Student: The target is a lipoprotein from Betaproteobacteria: MTGCASVEMIKASPEKISSINGKTLTTVNYEKPDFIASTPEKAMFGVLGVIAMVSAGNDLVKNNNIDDPAVMLTKELKNKLADRLKSKEIKEVINLSDDSTNEIKKTVEAGSLVFDVKTLGWTFNYFPTNWTHYRVIYSARARLLDPVDGKIIAQVPCTYVSDDEKTAASYDQLTANNASLLKEKLTAAAKACGTIFEQNIFAG

The starting nanobody, numbered sequentially along its chain, is: EVQLQASGGGLVQAGGSLRLSCAASRSISDFFALGWYRQAPGKQRELVASIMWDGITHYPDSVKGRFAISRDNAENTVYLQMNSLKPEDTAVYYCNTATFSGRQFWGQGTQVTVSS

In silico complex, binder last:
Amino acid sequence: MTGCASVEMIKASPEKISSINGKTLTTVNYEKPDFIASTPEKAMFGVLGVIAMVSAGNDLVKNNNIDDPAVMLTKELKNKLADRLKSKEIKEVINLSDDSTNEIKKTVEAGSLVFDVKTLGWTFNYFPTNWTHYRVIYSARARLLDPVDGKIIAQVPCTYVSDDEKTAASYDQLTANNASLLKEKLTAAAKACGTIFEQNIFAG
Amino acid sequence: EVQLQASGGGLVQAGGSLRLSCAASRSISDFFALGWYRQAPGKQRELVASIMWDGITHYPDSVKGRFAISRDNAENTVYLQMNSLKPEDTAVYYCNTATFSGRQFWGQGTQVTVSS
């Protein structure tokens, strides 16, 4: 899917892993990104209609207590990564405002490795051939980096699309019951991306 | 950071055609929506065409059937084909995008002038 087509896959080499074994692992998560609830009546205003889609999407997320899937991904992966890296300690940083090396350096202990997961985009959108039914689209990136030198040791993109026209839900179905179906589809996206991240962080 | 460069404007006689191009500094497959807007002197900016990431297009009635938006992901370029041009199409045309996180970016405009 589009949203993360420009993110380069970088796998951690066995040689690099040997050189960083035993370091503290700090997980990093970011502020919850805007959610785009793309509906036909807002899309008819073109690119400017995206402002209204963001407003509607953020209301859905707030009113239904919808979590950022990147947080779930971090929770599912951190112990596996720490085991592979032989880390003795796992620390956590949350709600960072951006993912630049400078911002990360300010918040993590010197000598710590950083594992971050960032949601690059999360949305639902109708089909070209069926304007009343929706699929959920999720894009994320996981990284392993050393903040001292700012080098990316591993970087893995993921894009997930929930449905085709046969399996898609209406707006009312997605948002009913405290958005339980939307939450279910976002959980499926997180699980799919978790598998991709596990398979691709390390070379070999 | 996204840079957009619109081009292809010019002077054309009524009934003629022009194709505008909007080149992006990164992959246009990264954008949720891409579009063209125009602004004539003394008027508000108005939507001319939009295309969503999945190919859905939108046009106002004033240009529907005459204008067509398209994209070429390999060239990182969005196009606006304008046919059957009228003097009231005279305006500065701007391209813009929104990312999947909702951020928007605008190109510099290109002048289209349609003589009667």
């Amino acid at each position: 899917m589009t949203g993360c087509a420009s993110v380069e896959m970088i796998k951690a080499s066995p040689e690099k892993i040997s050189s960083i074994n035993g370091k503290t692992l700090t997980t990093v998560n970011y502020e919850k990104p805007d959610f785009i609830a793309s509906t036909p009546e807002k899309a008819m205003f073109g690119v400017l209609g995206v402002i209204a889609m963001v407003s509607a999407g953020n209301d859905l997320v707030k009113n239904n207590n919808i979590d950022d899937p990147a947080v779930m991904l971090t929770k599912e992966l951190k112990n596996k990564l720490a085991d592979r890296l032989k880390s003795k300690e796992i620390k956590e940083v949350i709600n960072l405002s951006d993912d630049s090396t400078n911002e990360i350096k300010k918040t993590v202990e010197a000598g710590s490795l950083v594992f971050d997961v960032k949601t690059l985009g999360w949305t639902f959108n109708y089909f070209p051939t069926n304007w009343t039914h929706y699929r959920v689209i999720y894009s994320a990136r996981a990284r392993l980096l050393d903040p001292v030198d700012g080098k990316i040791i591993a970087q893995v993109p993921c894009t997930y699309v929930s449905d085709d026209e046969k399996t898609a839900a209406s707006y009312d179905q997605l948002t009913a019951n405290n958005a339980s179906l939307l939450k279910e589809k976002l959980t499926a996206a997180a699980k799919a991306c978790g598998t991709i991240f596990e398979q691709n962080i390390f070379a070999g | 950071e996204v840079q957009l460069q619109a081009s292809g404007g010019g002077l054309v006689q009524a009934g003629g055609s022009l194709r505008l191009s909007c080149a992006a500094s990164r992959s246009i497959s990264d954008f949720f929506a891409l579009g063209w807007y125009r602004q004539a002197p003394g008027k508000q900016r108005e939507l001319v065409a939009s295309i969503m990431w999945d190919g859905i297009t939108h046009y106002p009635d004033s240009v529907k059937g005459r204008f067509a938006i398209s994209r070429d992901n390999a060239e990182n370029t969005v196009y606006l084909q304008m046919n059957s041009l009228k003097p009231e199409d005279t305006a500065v045309y701007y391209c813009n995008t929104a990312t999947f996180s909702g951020r928007q970016f605008w190109g510099q405009g290109t002048q289209v002038t349609v003589s009667s």

Tutor: All the structures and binding effects we discuss come from a prediction model, not from laboratory measurement.

Student: What does F100→H do in the binder's CDR3?

Tutor: It is predicted to impair binding. F100 only grazes the target's T2, G3, I36, G121 and T123, and the mutant cannot be placed reliably. A smaller, more polar ring may fill that partly hydrophobic space less well. The starting design remains the parent.

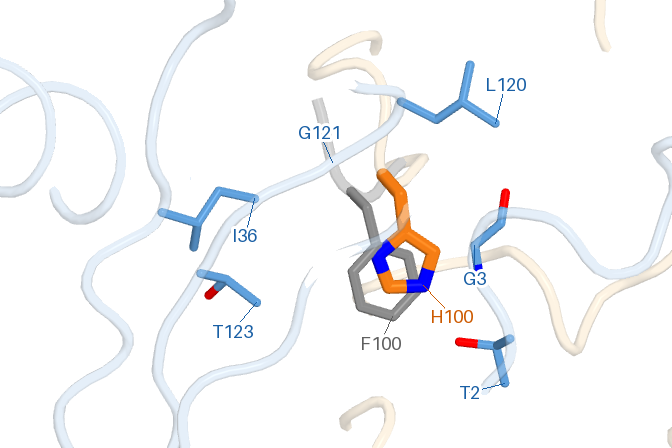
F100→H overlaid on the parent's pose near target T2, G3, I36 and T123, with the old side chain gray, the new one orange and target residues blue. Only one of the repeated predictions is pictured each time, with dashes for its possible hydrogen bonds; only those that persist from model to model count as bonds in the text.

Student: And D30→L, in CDR1?

Tutor: Predicted affinity is essentially unchanged. D30 brushes the target's T2, G3, A5 and S6, while leucine brushes just G3 and S6. Neither engages firmly, which may explain why swapping a charge for a hydrocarbon matters so little. D30 stays.

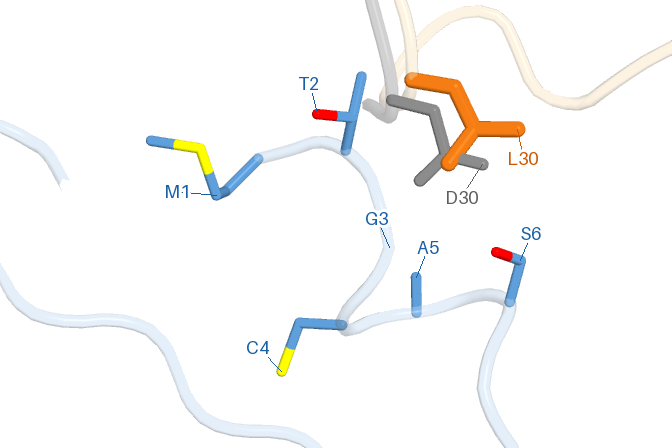
D30→L beside target T2, G3, A5 and S6.

Student: How does S50→Y fare in CDR2?

Tutor: The modelled interaction gets much weaker, so serine stays. The binder's S50 lies against the target's G46, whereas the tyrosine mutant has no dependable pose. Glycine lets a partner come right up to the backbone, probably leaving too little room for a ring.

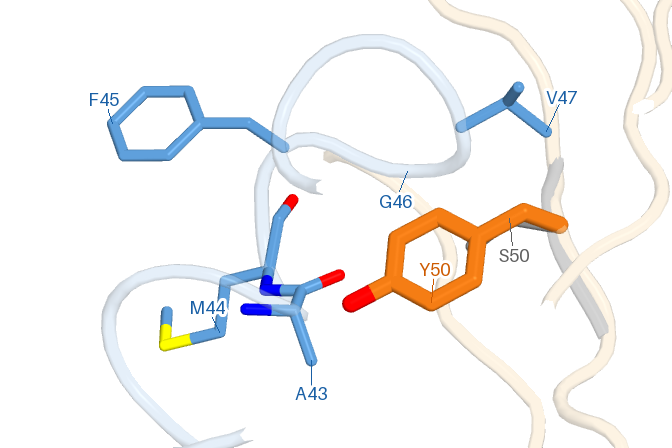
S50→Y overlaid on the parent's pose near target A43, G46 and V47.

Student: What about I56→Y, also in CDR2?

Tutor: That mutant ranks lower and is dropped. I56 rests on the target's Y126 and P128, a natural match for a compact hydrophobic side chain. Tyrosine is longer and has a polar tip, so it may fit less well, though its placement is too uncertain to tell.

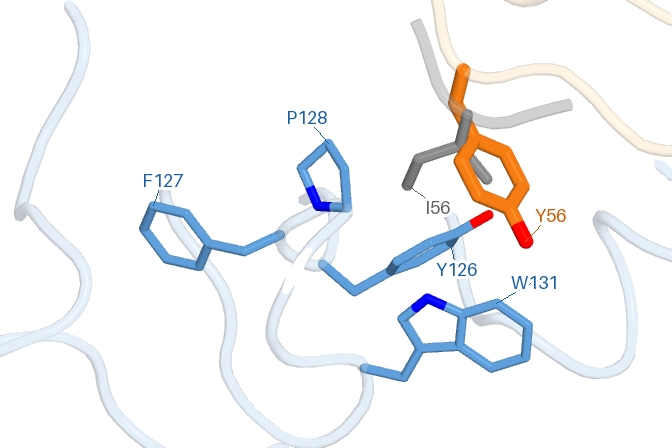
I56→Y near target Y126, P128 and W131.

Student: What happens with L34→M in CDR1?

Tutor: Predicted affinity increases, and this mutant becomes the parent. Leucine and methionine both make only glancing contact with the target's V47, so the contacts don't explain the gain. The more flexible methionine might settle better within the nanobody itself.

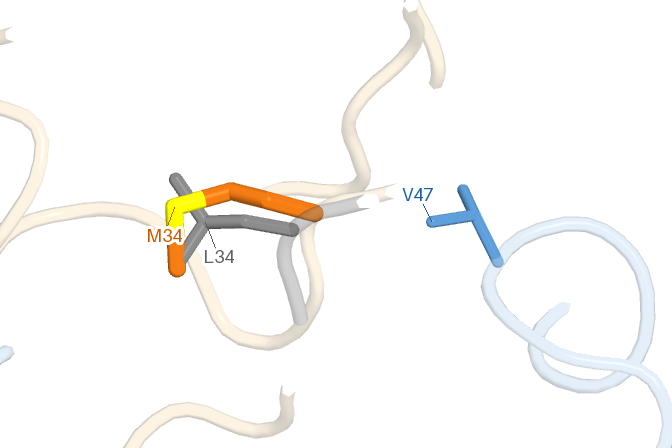
L34→M near target V47.

Student: And F31→R in the same loop?

Tutor: It ranks far lower, so F31 is retained. The phenylalanine has no consistent contact with the target, and the arginine mutant finds no reliable pose, leaving the contacts uninformative. Perhaps F31 supports the shape of CDR1, whose neighbouring F32 sits on the target's I36 and S38.

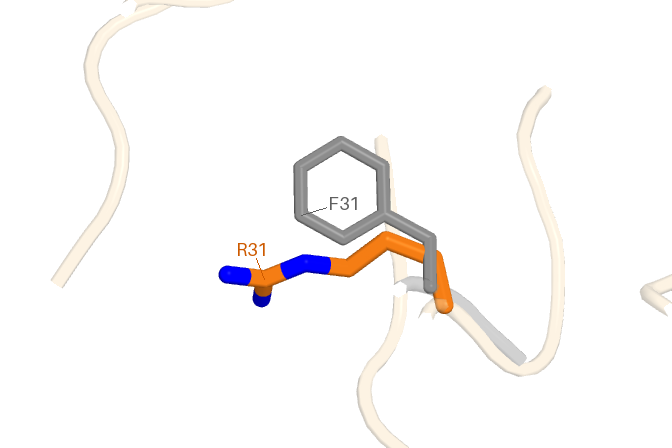
F31→R overlaid on the parent's pose, with no target residue close enough to draw.

Student: What is the effect of N96→W, at the base of CDR3?

Tutor: The substitution is predicted to impair binding severely and is discarded. N96 fits against the target's V47, while the tryptophan mutant cannot be positioned with confidence. The binder's A33, Y37 and Q104 also gather around V47, so a double ring probably overcrowds the spot.

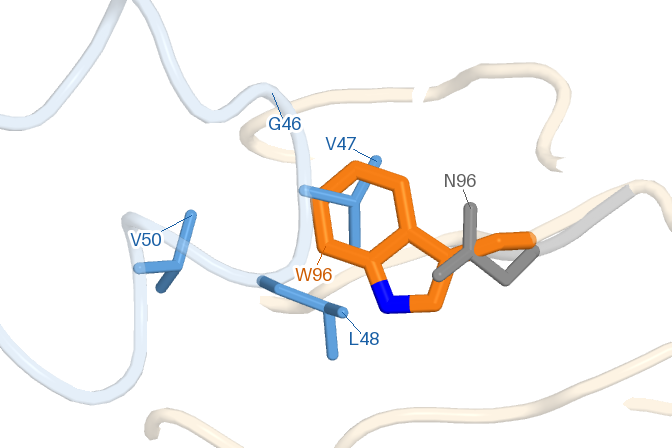
N96→W overlaid on the parent's pose near target G46, V47 and L48.

Student: How about F100→W?

Tutor: The modelled interaction gets stronger, giving us a new parent. F100 now lies against the target's G3. Tryptophan keeps that contact, hydrogen bonds to the G3 backbone and reaches the target's strand residues T123 and I137, although the binder's F32 loses touch with target M53. Histidine can also donate a hydrogen bond, so the indole's broad nonpolar surface is probably an important part of the advantage.

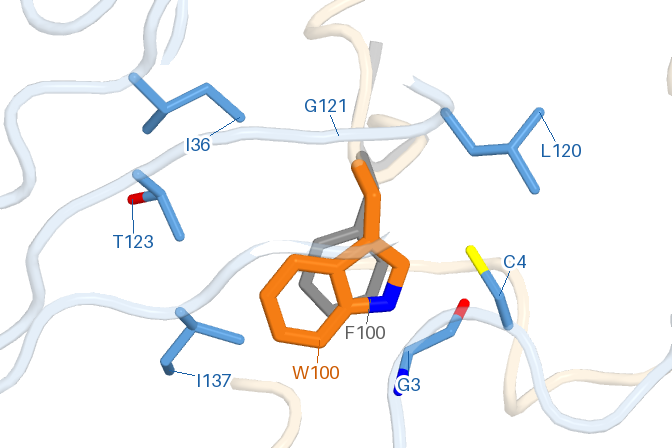
F100→W among target G3, I36, T123 and I137.

Student: What does Q104→H do, further along CDR3?

Tutor: It ranks about level with the parent, which keeps Q104. Glutamine hydrogen bonds to the backbone of the target's V47 and touches I51. Histidine preserves both and adds packing against target V47 and V50. The shared hydrogen bond may matter more than that extra surface.

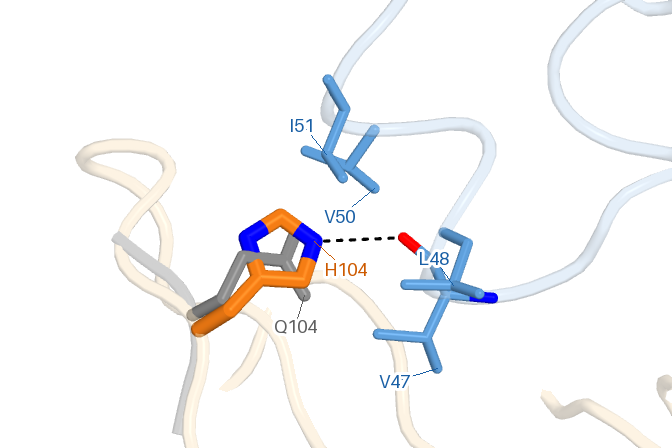
Q104→H beside target V47, V50 and I51.

Student: And S50→H?

Tutor: Predicted affinity decreases sharply, and we keep S50. Serine's close fit against the target's G46 gives way to an uncertain pose. Two rings of different chemistry have now fared similarly here, which suggests that size is the obstacle.

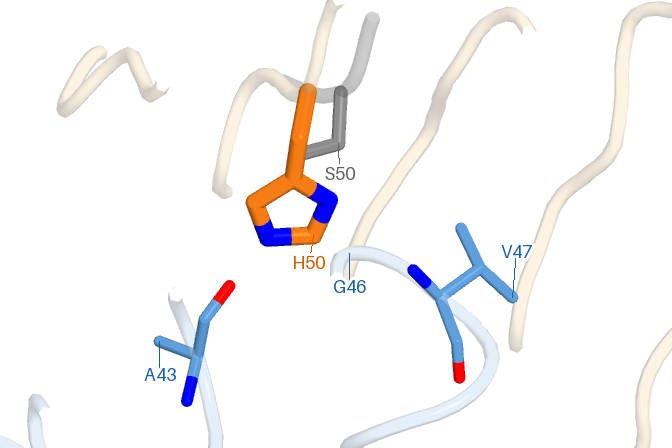
S50→H near target A43, G46 and V47.

Student: What comes of I56→K?

Tutor: This mutant ranks far below the parent and is set aside. It has no trustworthy pose to compare with isoleucine's seat on the target's Y126 and P128. Those rings offer little to satisfy a positive charge, and together with the tyrosine result this points to a preference for a compact, nonpolar partner.

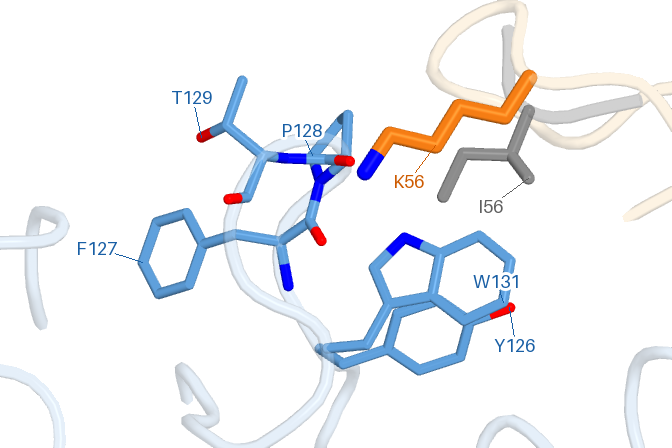
I56→K overlaid on the parent's pose near target Y126, P128 and W131.

Student: How does G102→I fare in CDR3?

Tutor: The modelled interaction becomes far weaker, so glycine stays. G102 skims the target's I36, V50 and V54, which might seem to invite a hydrophobic side chain, yet the mutant yields no convincing pose. Isoleucine may be too bulky for the gap, or poorly suited to the target's nearby acidic D34.

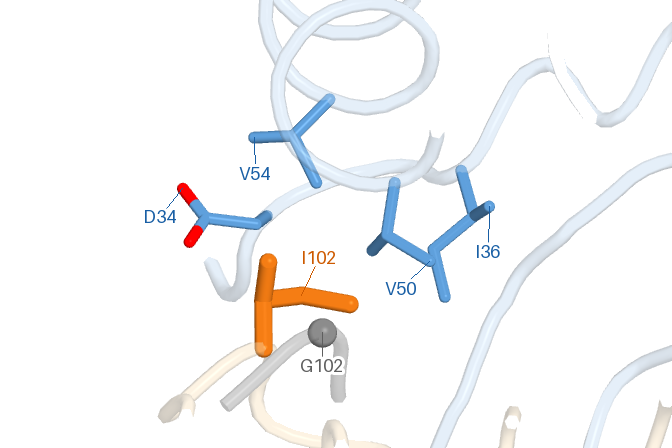
G102→I near target D34, I36, V50 and V54.

Student: And G102→T?

Tutor: Predicted affinity hardly moves, and the parent is unchanged. Threonine goes beyond glycine's light contacts, packing against the target's D34, I36 and V54 and hydrogen bonding to D34. The binder's F32 regains target M53 but loses S38, while W100 loses its hydrogen bond to target G3 and its contact with T123. These changes seem to cancel. Threonine is branched like isoleucine, so its smaller size or its hydroxyl probably explains why it is tolerated.

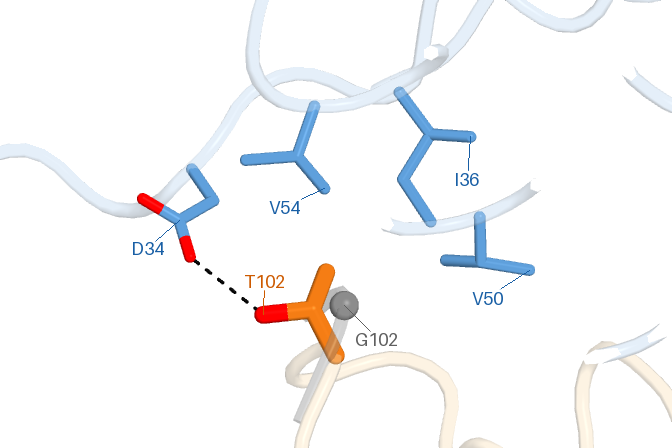
G102→T near target D34, I36, V50 and V54.

Student: What about W100→Q?

Tutor: It is predicted to impair binding greatly, so W100 is kept. The hydrogen bond to the target's G3 disappears, along with the packing on G3, T123 and I137. Glutamine merely brushes target I36, L120, G121 and S139. As with histidine, hydrogen-bonding ability seems a poor replacement for a large aromatic surface.

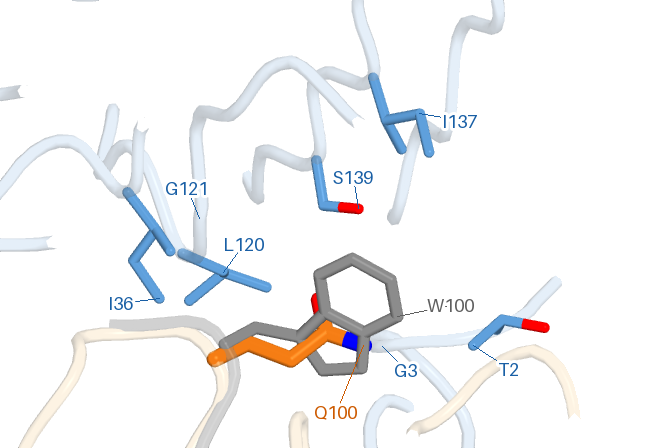
W100→Q among target G3, I36, L120, G121 and I137.

Student: What does A33→I do in CDR1?

Tutor: Predicted affinity increases substantially, and the substitution is carried forward. Alanine touches only the target's V47, while isoleucine covers both G46 and V47, plausibly filling space that a methyl group leaves empty. Nearby, the binder's S50 loses its contact with G46, and Q104 loses target I51. The binder's W53 also switches from packing on target N125 to hydrogen bonding with it, so the gain may not be purely local.

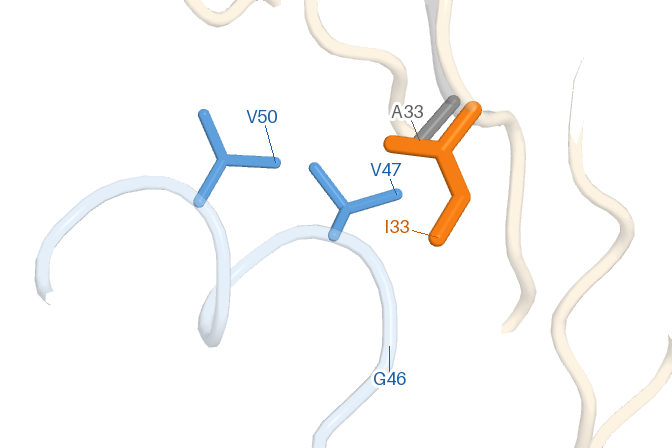
A33→I beside target G46, V47 and V50.

Student: Which design comes out best overall?

Tutor: The one combining A33→I, L34→M and F100→W. It ranks far higher than the start, and its interface is predicted with confidence: EVQLQASGGGLVQAGGSLRLSCAASRSISDFFIMGWYRQAPGKQRELVASIMWDGITHYPDSVKGRFAISRDNAENTVYLQMNSLKPEDTAVYYCNTATWSGRQFWGQGTQVTVSS

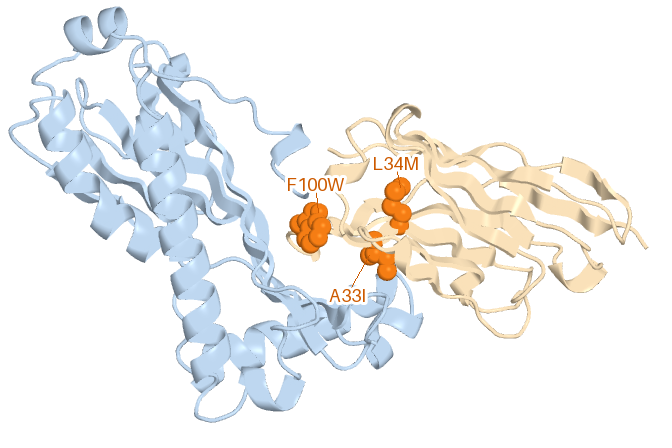
The whole final complex, with the target pale blue, the binder pale orange and the side chains that differ from the start as orange spheres.

Student: So what does this target want from a binder?

Tutor: The predictions favor a close, largely hydrophobic fit around the target's stretch from A43 to V50. The binder's I33 covers G46 and V47, with its N96 also on V47 and A98 on target V50. In the framework, the binder's L47 meets target F45 and G46, and W106 meets L48, while CDR2's H58 rests on A43 and M44. Polar groups serve the exposed backbone: the binder's Y37 hydrogen bonds to it at target F45, V47 and L48, and Q104 does so at V47.

On the target's strands, the predictions favor large aromatics. The binder's W100 packs on T123 and I137 and also on T2, though its bond to G3 is absent from the final model. F32 covers target I36, S38 and N125, and W53 lies on M1, R135 and I137 while bonding to N125. Beside them, the binder's D54 forms a salt bridge with target R135, and I56 supplies compact hydrophobic contact with Y126 and P128. Several of these positions are never varied, so their roles rest on the modelled contacts alone.

Away from close contact, the predictions favor methionine at binder position 34 and phenylalanine over arginine at 31. They argue against rings at 50, tryptophan at 96, tyrosine or lysine at 56, isoleucine at 102, and smaller polar residues at 100. Added bulk appears to help only where the target leaves room for it.